# An antibody Fv against S100-G

The target was mammalian protein S100-G, a small EF-hand calcium-binding protein. The site ran from a central loop along the following helix into the next loop, and included part of the C-terminal helix.

Target sequence: MSAKKSPEEMKSIFQKYAAKEGDPNQLSKEELKLLIQSEFPSLLKASSTLDNLFKELDKNGDGEVSYEEFEVFFKKLSQ

Starting Fv: VH: QVQLQQPGAELVKPGASVKLSCKASGYTSTDDITHWVKQRPGHGLEWIGEILLEDGETNYNEKIQKKATLTADKSSSTAFMQLSSLTSEDSAVYYCARNDYKPKQEVWGAGTTVTVSS VL: DILLTQSPAILSVSPGERVSFSCRASQSVNMFLHWYQQRTNGSPRLLIKYADWLESGIPSRFSGSGSGTDFTLSINSVESEDIANYYCQQVLSDPFTFGSGTKLEIK

Backbone model:
Amino acid sequence: MSAKKSPEEMKSIFQKYAAKEGDPNQLSKEELKLLIQSEFPSLLKASSTLDNLFKELDKNGDGEVSYEEFEVFFKKLSQ
Amino acid sequence: QVQLQQPGAELVKPGASVKLSCKASGYTSTDDITHWVKQRPGHGLEWIGEILLEDGETNYNEKIQKKATLTADKSSSTAFMQLSSLTSEDSAVYYCARNDYKPKQEVWGAGTTVTVSS
Amino acid sequence: DILLTQSPAILSVSPGERVSFSCRASQSVNMFLHWYQQRTNGSPRLLIKYADWLESGIPSRFSGSGSGTDFTLSINSVESEDIANYYCQQVLSDPFTFGSGTKLEIK
Repeated sequence: MSAKKSPEEMKSIFQKYAAKEGDPNQLSKEELKLLIQSEFPSLLKASSTLDNLFKELDKNGDGEVSYEEFEVFFKKLSQ
Repeated sequence: QVQLQQPGAELVKPGASVKLSCKASGYTSTDDITHWVKQRPGHGLEWIGEILLEDGETNYNEKIQKKATLTADKSSSTAFMQLSSLTSEDSAVYYCARNDYKPKQEVWGAGTTVTVSS
Repeated sequence: DILLTQSPAILSVSPGERVSFSCRASQSVNMFLHWYQQRTNGSPRLLIKYADWLESGIPSRFSGSGSGTDFTLSINSVESEDIANYYCQQVLSDPFTFGSGTKLEIK
């Protein structure tokens, strides 16, 4: 892994999974889980860690993760 | 503020069982995962397992002898760990921990000191 | 199981000094490493999550760095209340193993 993702590429990935159900500008816990499993298939296997990561990213506690909350994490994970 | 309440000490005989409690106060959410951690004197921290209070789903450390059975009562926001067939190697402090949403932070109980008397 | 090796076992420093704690994983854990403090007779306390995210309520003198297999916890100016054992934990895959710990002492 070496190429940085452009803002457009990161937004496209976010929108791909956020658009599956509900608000296309927010990720639910299940949508984030699918994103991680699909884009990083061998990286993170523990379901409890995914649950805690969702809670960490959901800074306002509304049960959804915005693109802004996702972006910082995704850049960190893919570098 | 959420606090996790654990009894301070349990004195038990070898071969017996004990059921440890971890009760959340000041918060009633059931979608948090409760972790259990063992610490023997002179040893580090050992992850025992976890339970989701909402549905009682568990995940155990498969690399150690299974001593623990995790259960939950979501109506009282309480997680339980039953330790069975106790020996002196089970004498330890047992902690519970979980994440809280408001404020967003990980919370630990004060621990229960289990002493298995010979 | 992912083995976490912490070194040294004991760090002895003077008040106000910078101190660094090392944690090395037997295989990559990416960013999925947490740091804990445990004072004598106390419960573990989360300091740093996901390698370098400071936990709410933790003083800013604590910081974390690293990814993959090499991780560092730093205190930029040690205070007497920092006397404790420090543990790393990987949360990438169960079982969520802890390192053996490093004891911080104040001269």

Every structure and effect described here came from prediction, and no binding was measured. H: and L: mark the antibody's heavy and light chains, each numbered sequentially rather than by an antibody scheme; unprefixed residues belong to the target. Each design was built on the baseline, the best design up to that point, and compared with it.

## The light-chain face and the central helix

The first design, L:M31Y/L:Y50M, greatly reduced predicted binding. L:M31 in CDR-L1 had rested against F73, K76 and L77, and L:Y50 in CDR-L2 against E56. No reliable complex emerged. A rigid ring may have fitted poorly where flexible methionine had been, or the ring at L:50 may have been missed.

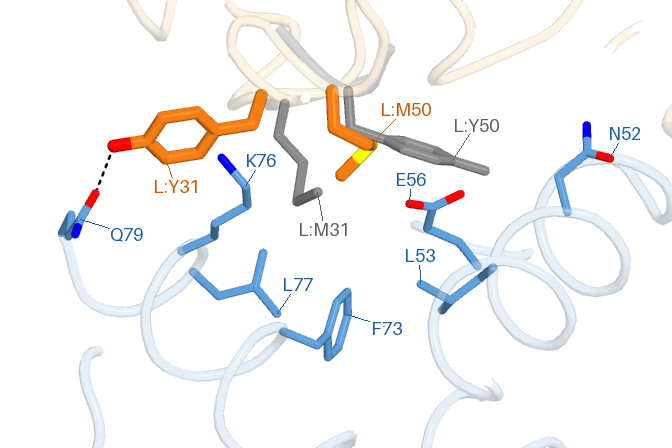
L:M31Y/L:Y50M near E56, F73, K76 and L77, with old side chains gray, new ones orange and target residues blue. These views use one predicted model apiece and draw its polar contacts as dashes; only those that persist from model to model count as bonds in the text.

H:D31N/H:Y101H/L:K49L/L:F96S was also strongly disfavored by the calculation, with no dependable binding geometry. Originally, the backbone of H:D31 (CDR-H1) hydrogen-bonded to K55, H:Y101 (CDR-H3) lay against that lysine, framework L:K49 formed a salt bridge with E56, and L:F96 (CDR-L3) covered A46. Removing charges and aromatic surface together probably cost too much.

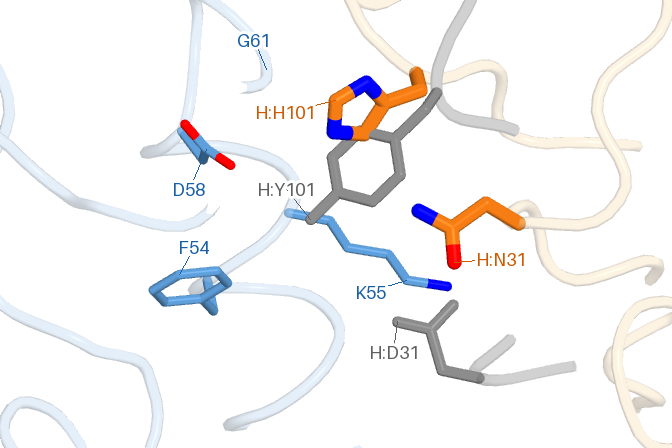
H:Y101H and H:D31N near F54, K55, D58 and G61.

With L:Y50F/L:D52V, both in CDR-L2, predicted binding was essentially unchanged. The phenylalanine lay against N52 and L53 instead of E56, and valine replaced the salt bridge to K76 with nonpolar contact. New CDR-H3 contacts around D58 may have compensated. The baseline stayed as it was.

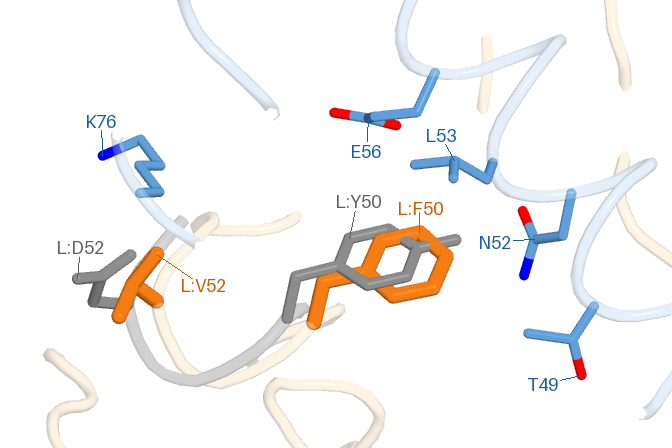
L:Y50F/L:D52V near N52, L53, E56 and K76.

## The heavy-chain loops and their neighbors

The predicted effect of H:D100S/H:K102G was positive, and this became the baseline. Neither CDR-H3 residue had held a consistent target contact, and afterwards the serine only grazed K55. The gains came nearby: H:D31 formed a salt bridge with K55, H:N99 settled against N52 and H:Y101 reached G61, although H:K104 left E56. Smaller side chains may have let the loop seat better.

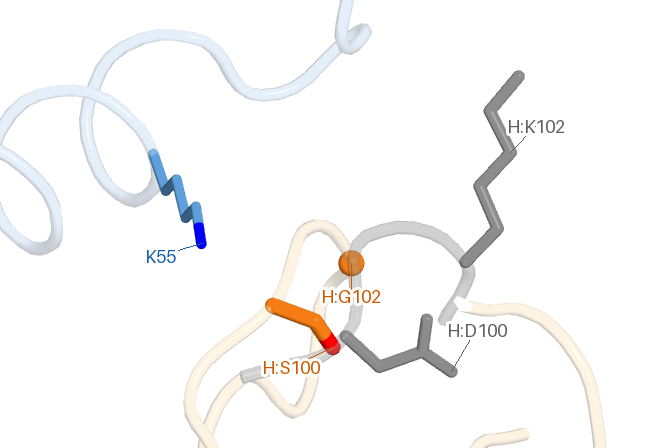
H:D100S/H:K102G beside K55.

H:D31G/H:N99A was inferior by the score. Glycine kept the backbone hydrogen bond to K55 but could not form the salt bridge. Alanine in CDR-H3 hardly reached N52, to which the asparagine had hydrogen-bonded, and H:Y101 slipped off D58 and G61. Both lost side chains had plausibly helped hold the heavy chain against the helix.

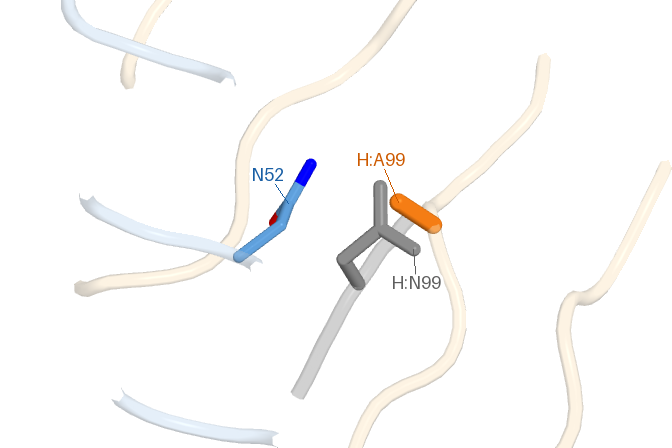
H:N99A beside N52.

H:I33T/H:S100Y left predicted binding about level and was not kept. Threonine in CDR-H1 gave up the isoleucine's contacts with S48 and D51, and the tyrosine found no lasting partner. The H:D31 salt bridge disappeared, perhaps offset by new hydrogen bonds from H:Y101 and H:K104 to D58.

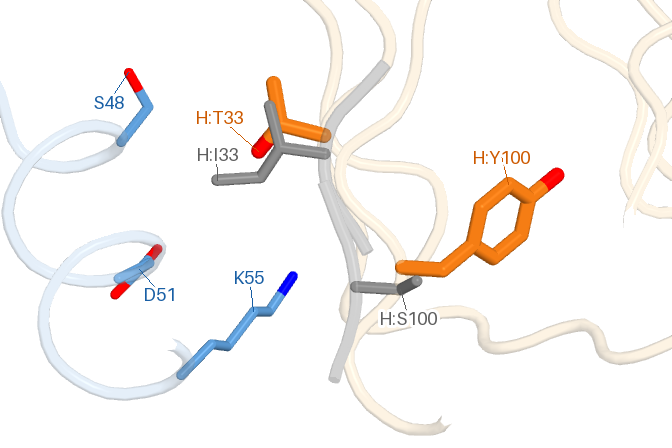
H:I33T/H:S100Y near S48, D51 and K55.

For H:Y101N/L:Y50Q the predicted effect was strongly negative. H:Y101 had spanned K55, D58 and G61, while L:Y50 touched E56 and bonded through its backbone to K76. With both rings gone, the Fv could not be placed reliably. Amides can hydrogen-bond, but probably offered too little surface.

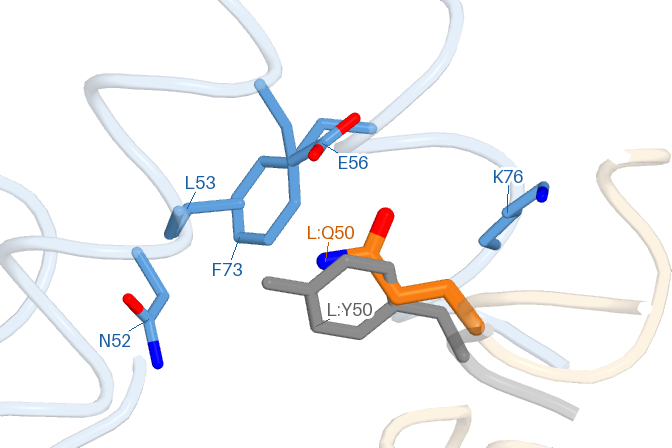
L:Y50Q near N52, L53, E56, F73 and K76.

## The central loop and the adjoining helices

H:E54D/L:L92A improved predicted binding and was carried forward. Position H:54 in CDR-H2 made no persistent contact with either side chain. In CDR-L3, L:L92 had leaned on L44, whereas the alanine made main-chain hydrogen bonds with the backbone of K45 and A46. L:N30 gained a bond to the L43 backbone and L:F32 reached F73, while several heavy-chain interactions with K55 lapsed. Closer seating of the light chain seemed the likely cause, though neither replacement was tested alone.

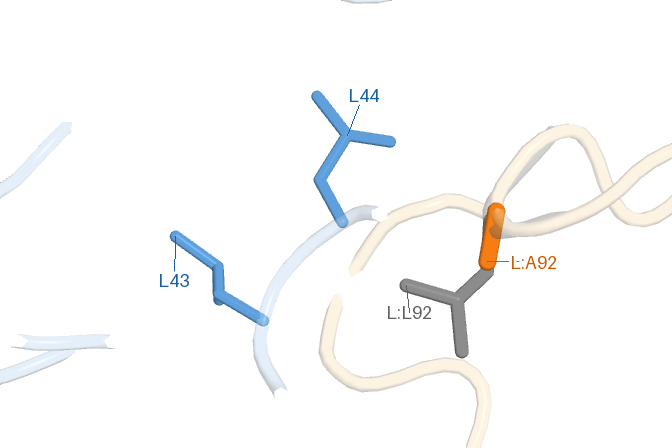
L:L92A beside L43 and L44.

Predicted binding was reduced by L:N30S/L:F32L/L:A92L/L:F96L. In CDR-L1, serine lost the asparagine's hydrogen bonds to the S42 and L43 backbone. Leucine at L:32 kept L43 and L44 but missed T49, L53 and F73, and leucine at L:96 only brushed A46 and S48. The restored L:L92 retained the main-chain bonds, so these did not require alanine, and the CDR-L1 losses were the likelier explanation.

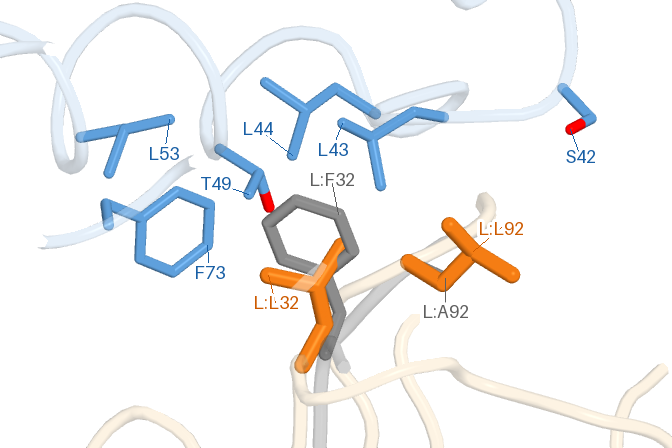
L:F32L and L:A92L near L43, L44, T49, L53 and F73.

L:Y50I/L:V91Y was far inferior by the score and yielded no trustworthy complex. L:Y50 had by now covered L53 as well as E56, and L:V91 in CDR-L3 had sat against T49 with a backbone hydrogen bond to it. Isoleucine lacked the flat ring, and tyrosine may have been too large for the valine's place.

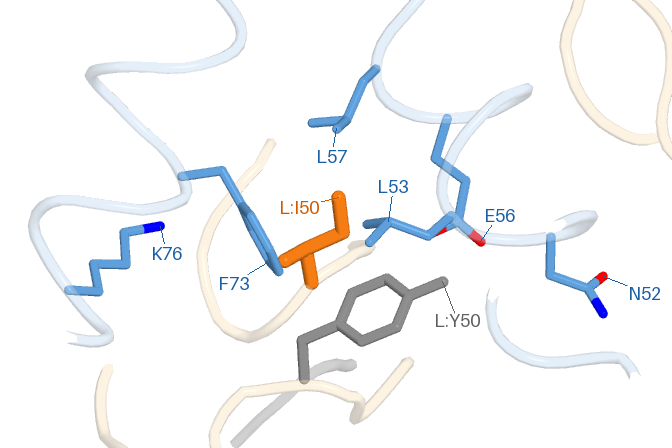
L:Y50I near L53, E56, F73 and K76.

The calculation disfavored H:D32Q/L:D52V. The CDR-H1 residue made only glancing contact with K55 before and after. Valine again removed the salt bridge to K76, and the L:Y50 backbone bond to that lysine went too. This suggested that the aspartate was useful here, although its loss had been tolerated alongside L:Y50F on the starting design.

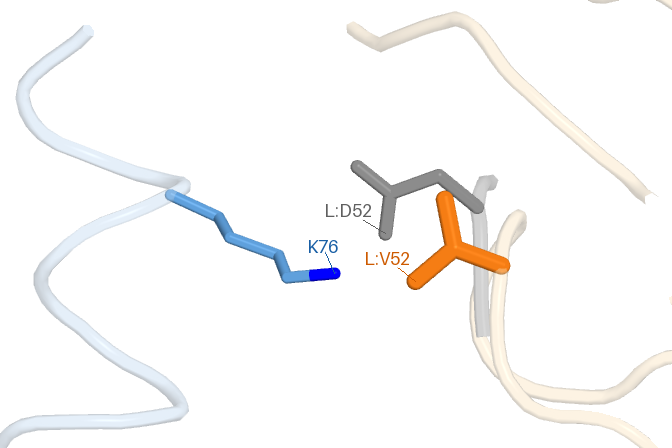
L:D52V beside K76.

H:K104R/L:Y50M likewise had a negative predicted effect. Arginine in CDR-H3 kept the bond to the K55 backbone but shifted toward D58 and K59, away from E56. Methionine kept L53 and the backbone bond to K76, yet also abandoned E56, and L:F32 lost F73. Thinner coverage of the helices may have been responsible.

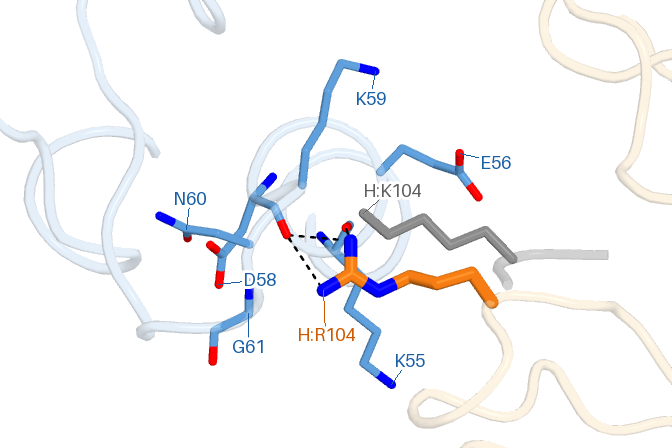
H:K104R near K55, E56, D58 and K59.

With L:N30I/L:F32P, predicted binding fell sharply. Isoleucine still touched L43 but had no amide to bond with the target backbone. Proline retained only L44 from the broad, largely hydrophobic patch under the phenylalanine, and may also have distorted CDR-L1.

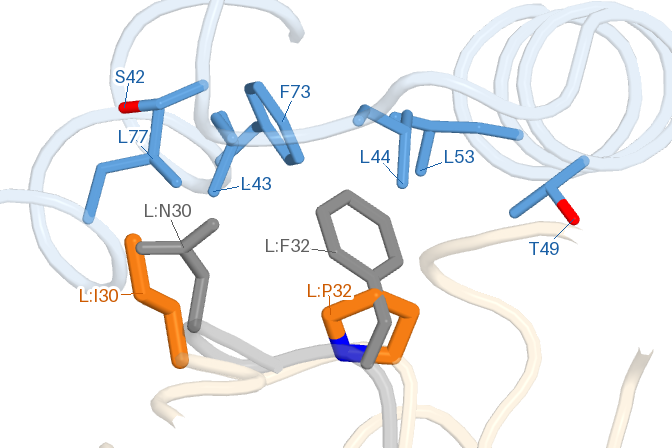
L:N30I/L:F32P near S42, L43, L44, T49, L53 and F73.

## The start of the helix and the interface rim

L:D94W/L:F96W, both in CDR-L3, was neutral by the score and was not retained. L:D94 had scarcely reached A46, while its replacement covered A46, S47 and S48 and hydrogen-bonded to S48. Tryptophan at L:96 exchanged A46 for contact and a hydrogen bond with T49. The contacts did not explain the lack of gain.

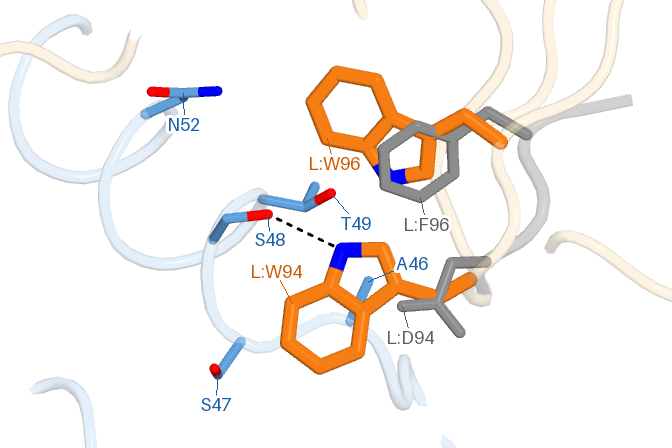
L:D94W/L:F96W near A46, S47, S48 and T49.

H:E50Y/L:N30A/L:Y50R/L:F96Q was heavily disfavored by the calculation. In CDR-H2, tyrosine traded the glutamate's hydrogen bond with S48 for one with S47, and L:Q96 bonded to S48 instead of covering A46. Arginine formed a salt bridge with E56 but lost L53 and K76, while alanine left S42 and L43 and touched M1. The new polar contacts apparently could not repay those losses.

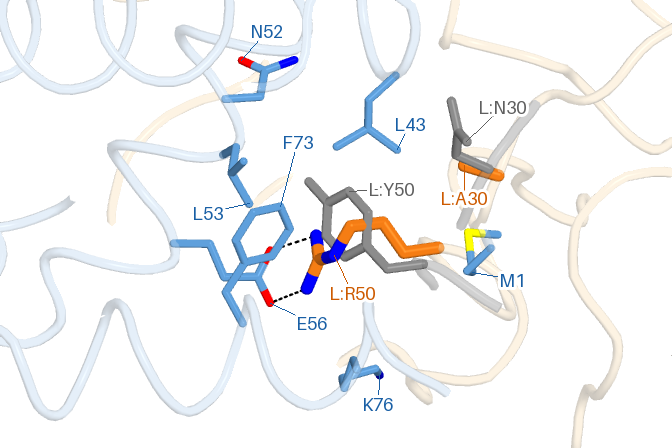
L:Y50R and L:N30A near M1, L43, L53, E56 and K76.

L:W53F/L:L54R/L:D94Y/L:F96L was superior by the score and became the baseline. In CDR-L2, phenylalanine kept F73 but released V72, and L:54 had no stable contact before or after. L:Y94 lay against A46 and hydrogen-bonded to both backbone and side chains of S47 and S48, while L:L96 only skimmed A46. Elsewhere, H:I33 gained D51 and H:Q105 bonded to the N52 backbone. The tyrosine, well suited to small polar residues, was the most plausible contributor but was not isolated.

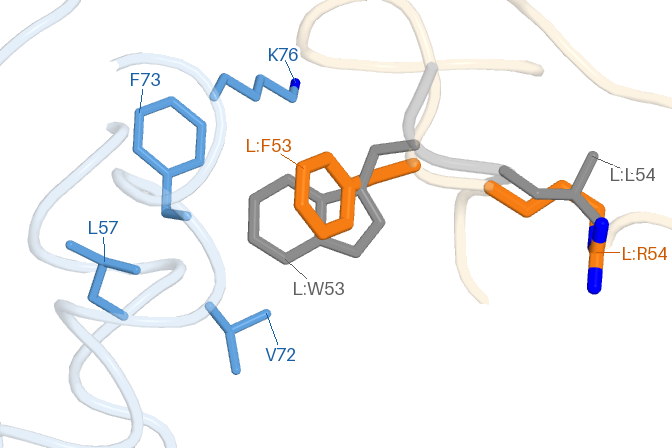
L:W53F and L:L54R near L57, V72, F73 and K76.

The predicted effect of H:D32P/H:N99K/H:Y101V/L:Y50S was severely negative, leaving no credible arrangement of the complex. H:D32 had been marginal at K55, but H:N99 had bonded to N52, H:Y101 had stretched from K55 to G61, and L:Y50 had contacted L53, E56, F73 and K76. Shrinking both tyrosines and forcing lysine into the asparagine's place probably undermined both chains' hold.

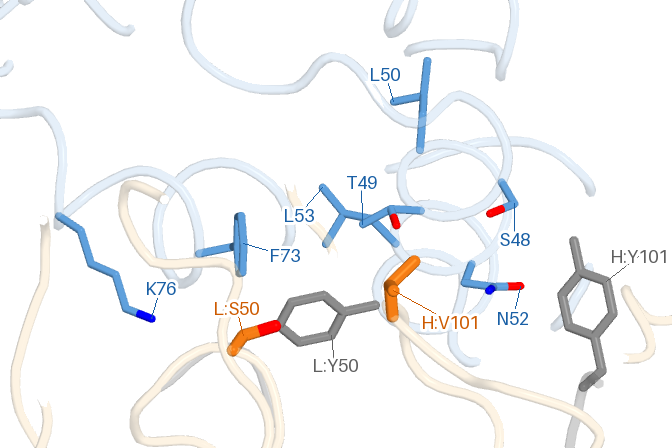
H:Y101V and L:Y50S overlaid on the earlier design's pose, with target residues including N52, L53, F73 and K76.

H:D31T/H:N99W/L:K49Y/L:Y94F also cut predicted binding drastically, with no convincing placement. It altered the residue whose backbone held K55, put a bulky ring where H:N99 met N52, removed the charge paired with E56, and deleted the hydroxyl facing S47 and S48. Any of these could have contributed.

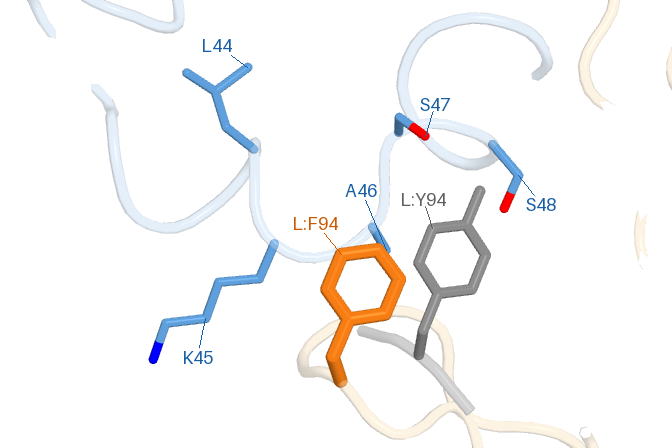
L:Y94F near A46, S47 and S48.

## The assembled interface

The best design carried H:E54D/H:D100S/H:K102G and L:W53F/L:L54R/L:L92A/L:D94Y/L:F96L. Its predicted binding was far better than that of the start, and its interface was modelled with confidence.

Final Fv: VH: QVQLQQPGAELVKPGASVKLSCKASGYTSTDDITHWVKQRPGHGLEWIGEILLDDGETNYNEKIQKKATLTADKSSSTAFMQLSSLTSEDSAVYYCARNSYGPKQEVWGAGTTVTVSS VL: DILLTQSPAILSVSPGERVSFSCRASQSVNMFLHWYQQRTNGSPRLLIKYADFRESGIPSRFSGSGSGTDFTLSINSVESEDIANYYCQQVASYPLTFGSGTKLEIK

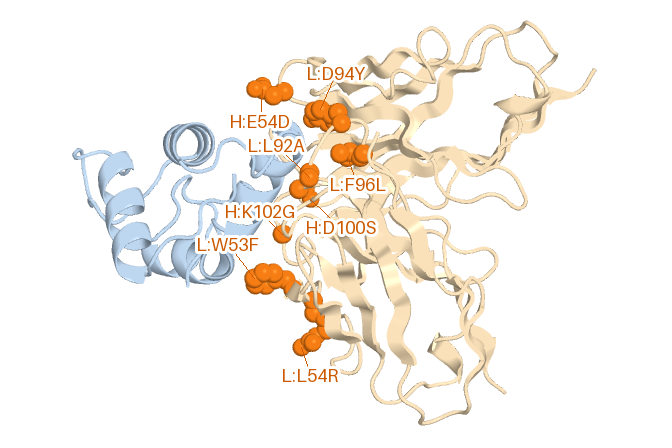
The whole final complex, with the target pale blue, the binder pale orange and side chains that differ from the start as orange spheres.

## What the target wanted

Since replacements always came in groups, preferences at single positions remained inferences. The predictions favored nonpolar cover for L43, L44, L53, F73 and L77, supplied by methionine at L:31, phenylalanine at L:32 and aromatic rings at L:50 and L:53. Every design with a nonaromatic L:50 scored lower, while the one with phenylalanine held level.

Along the central loop and the start of the helix, they favored hydrogen bonding from asparagine at L:30, tyrosine at L:94, glutamate at H:50 and the backbone of compact residues at L:91 and L:92. Farther along, they favored asparagine at H:99 facing N52, tyrosine at H:101 across K55, D58 and G61, and small residues flanking that tyrosine. Complementary charges were retained, with L:K49 opposite E56 and, less decisively, L:D52 opposite K76.

The calculation generally disfavored designs that shrank the rings at L:32, L:50 or H:101, removed the amides at L:30 or H:99, or put large rings at L:31 or L:91. Extra contacts alone did not guarantee a predicted gain.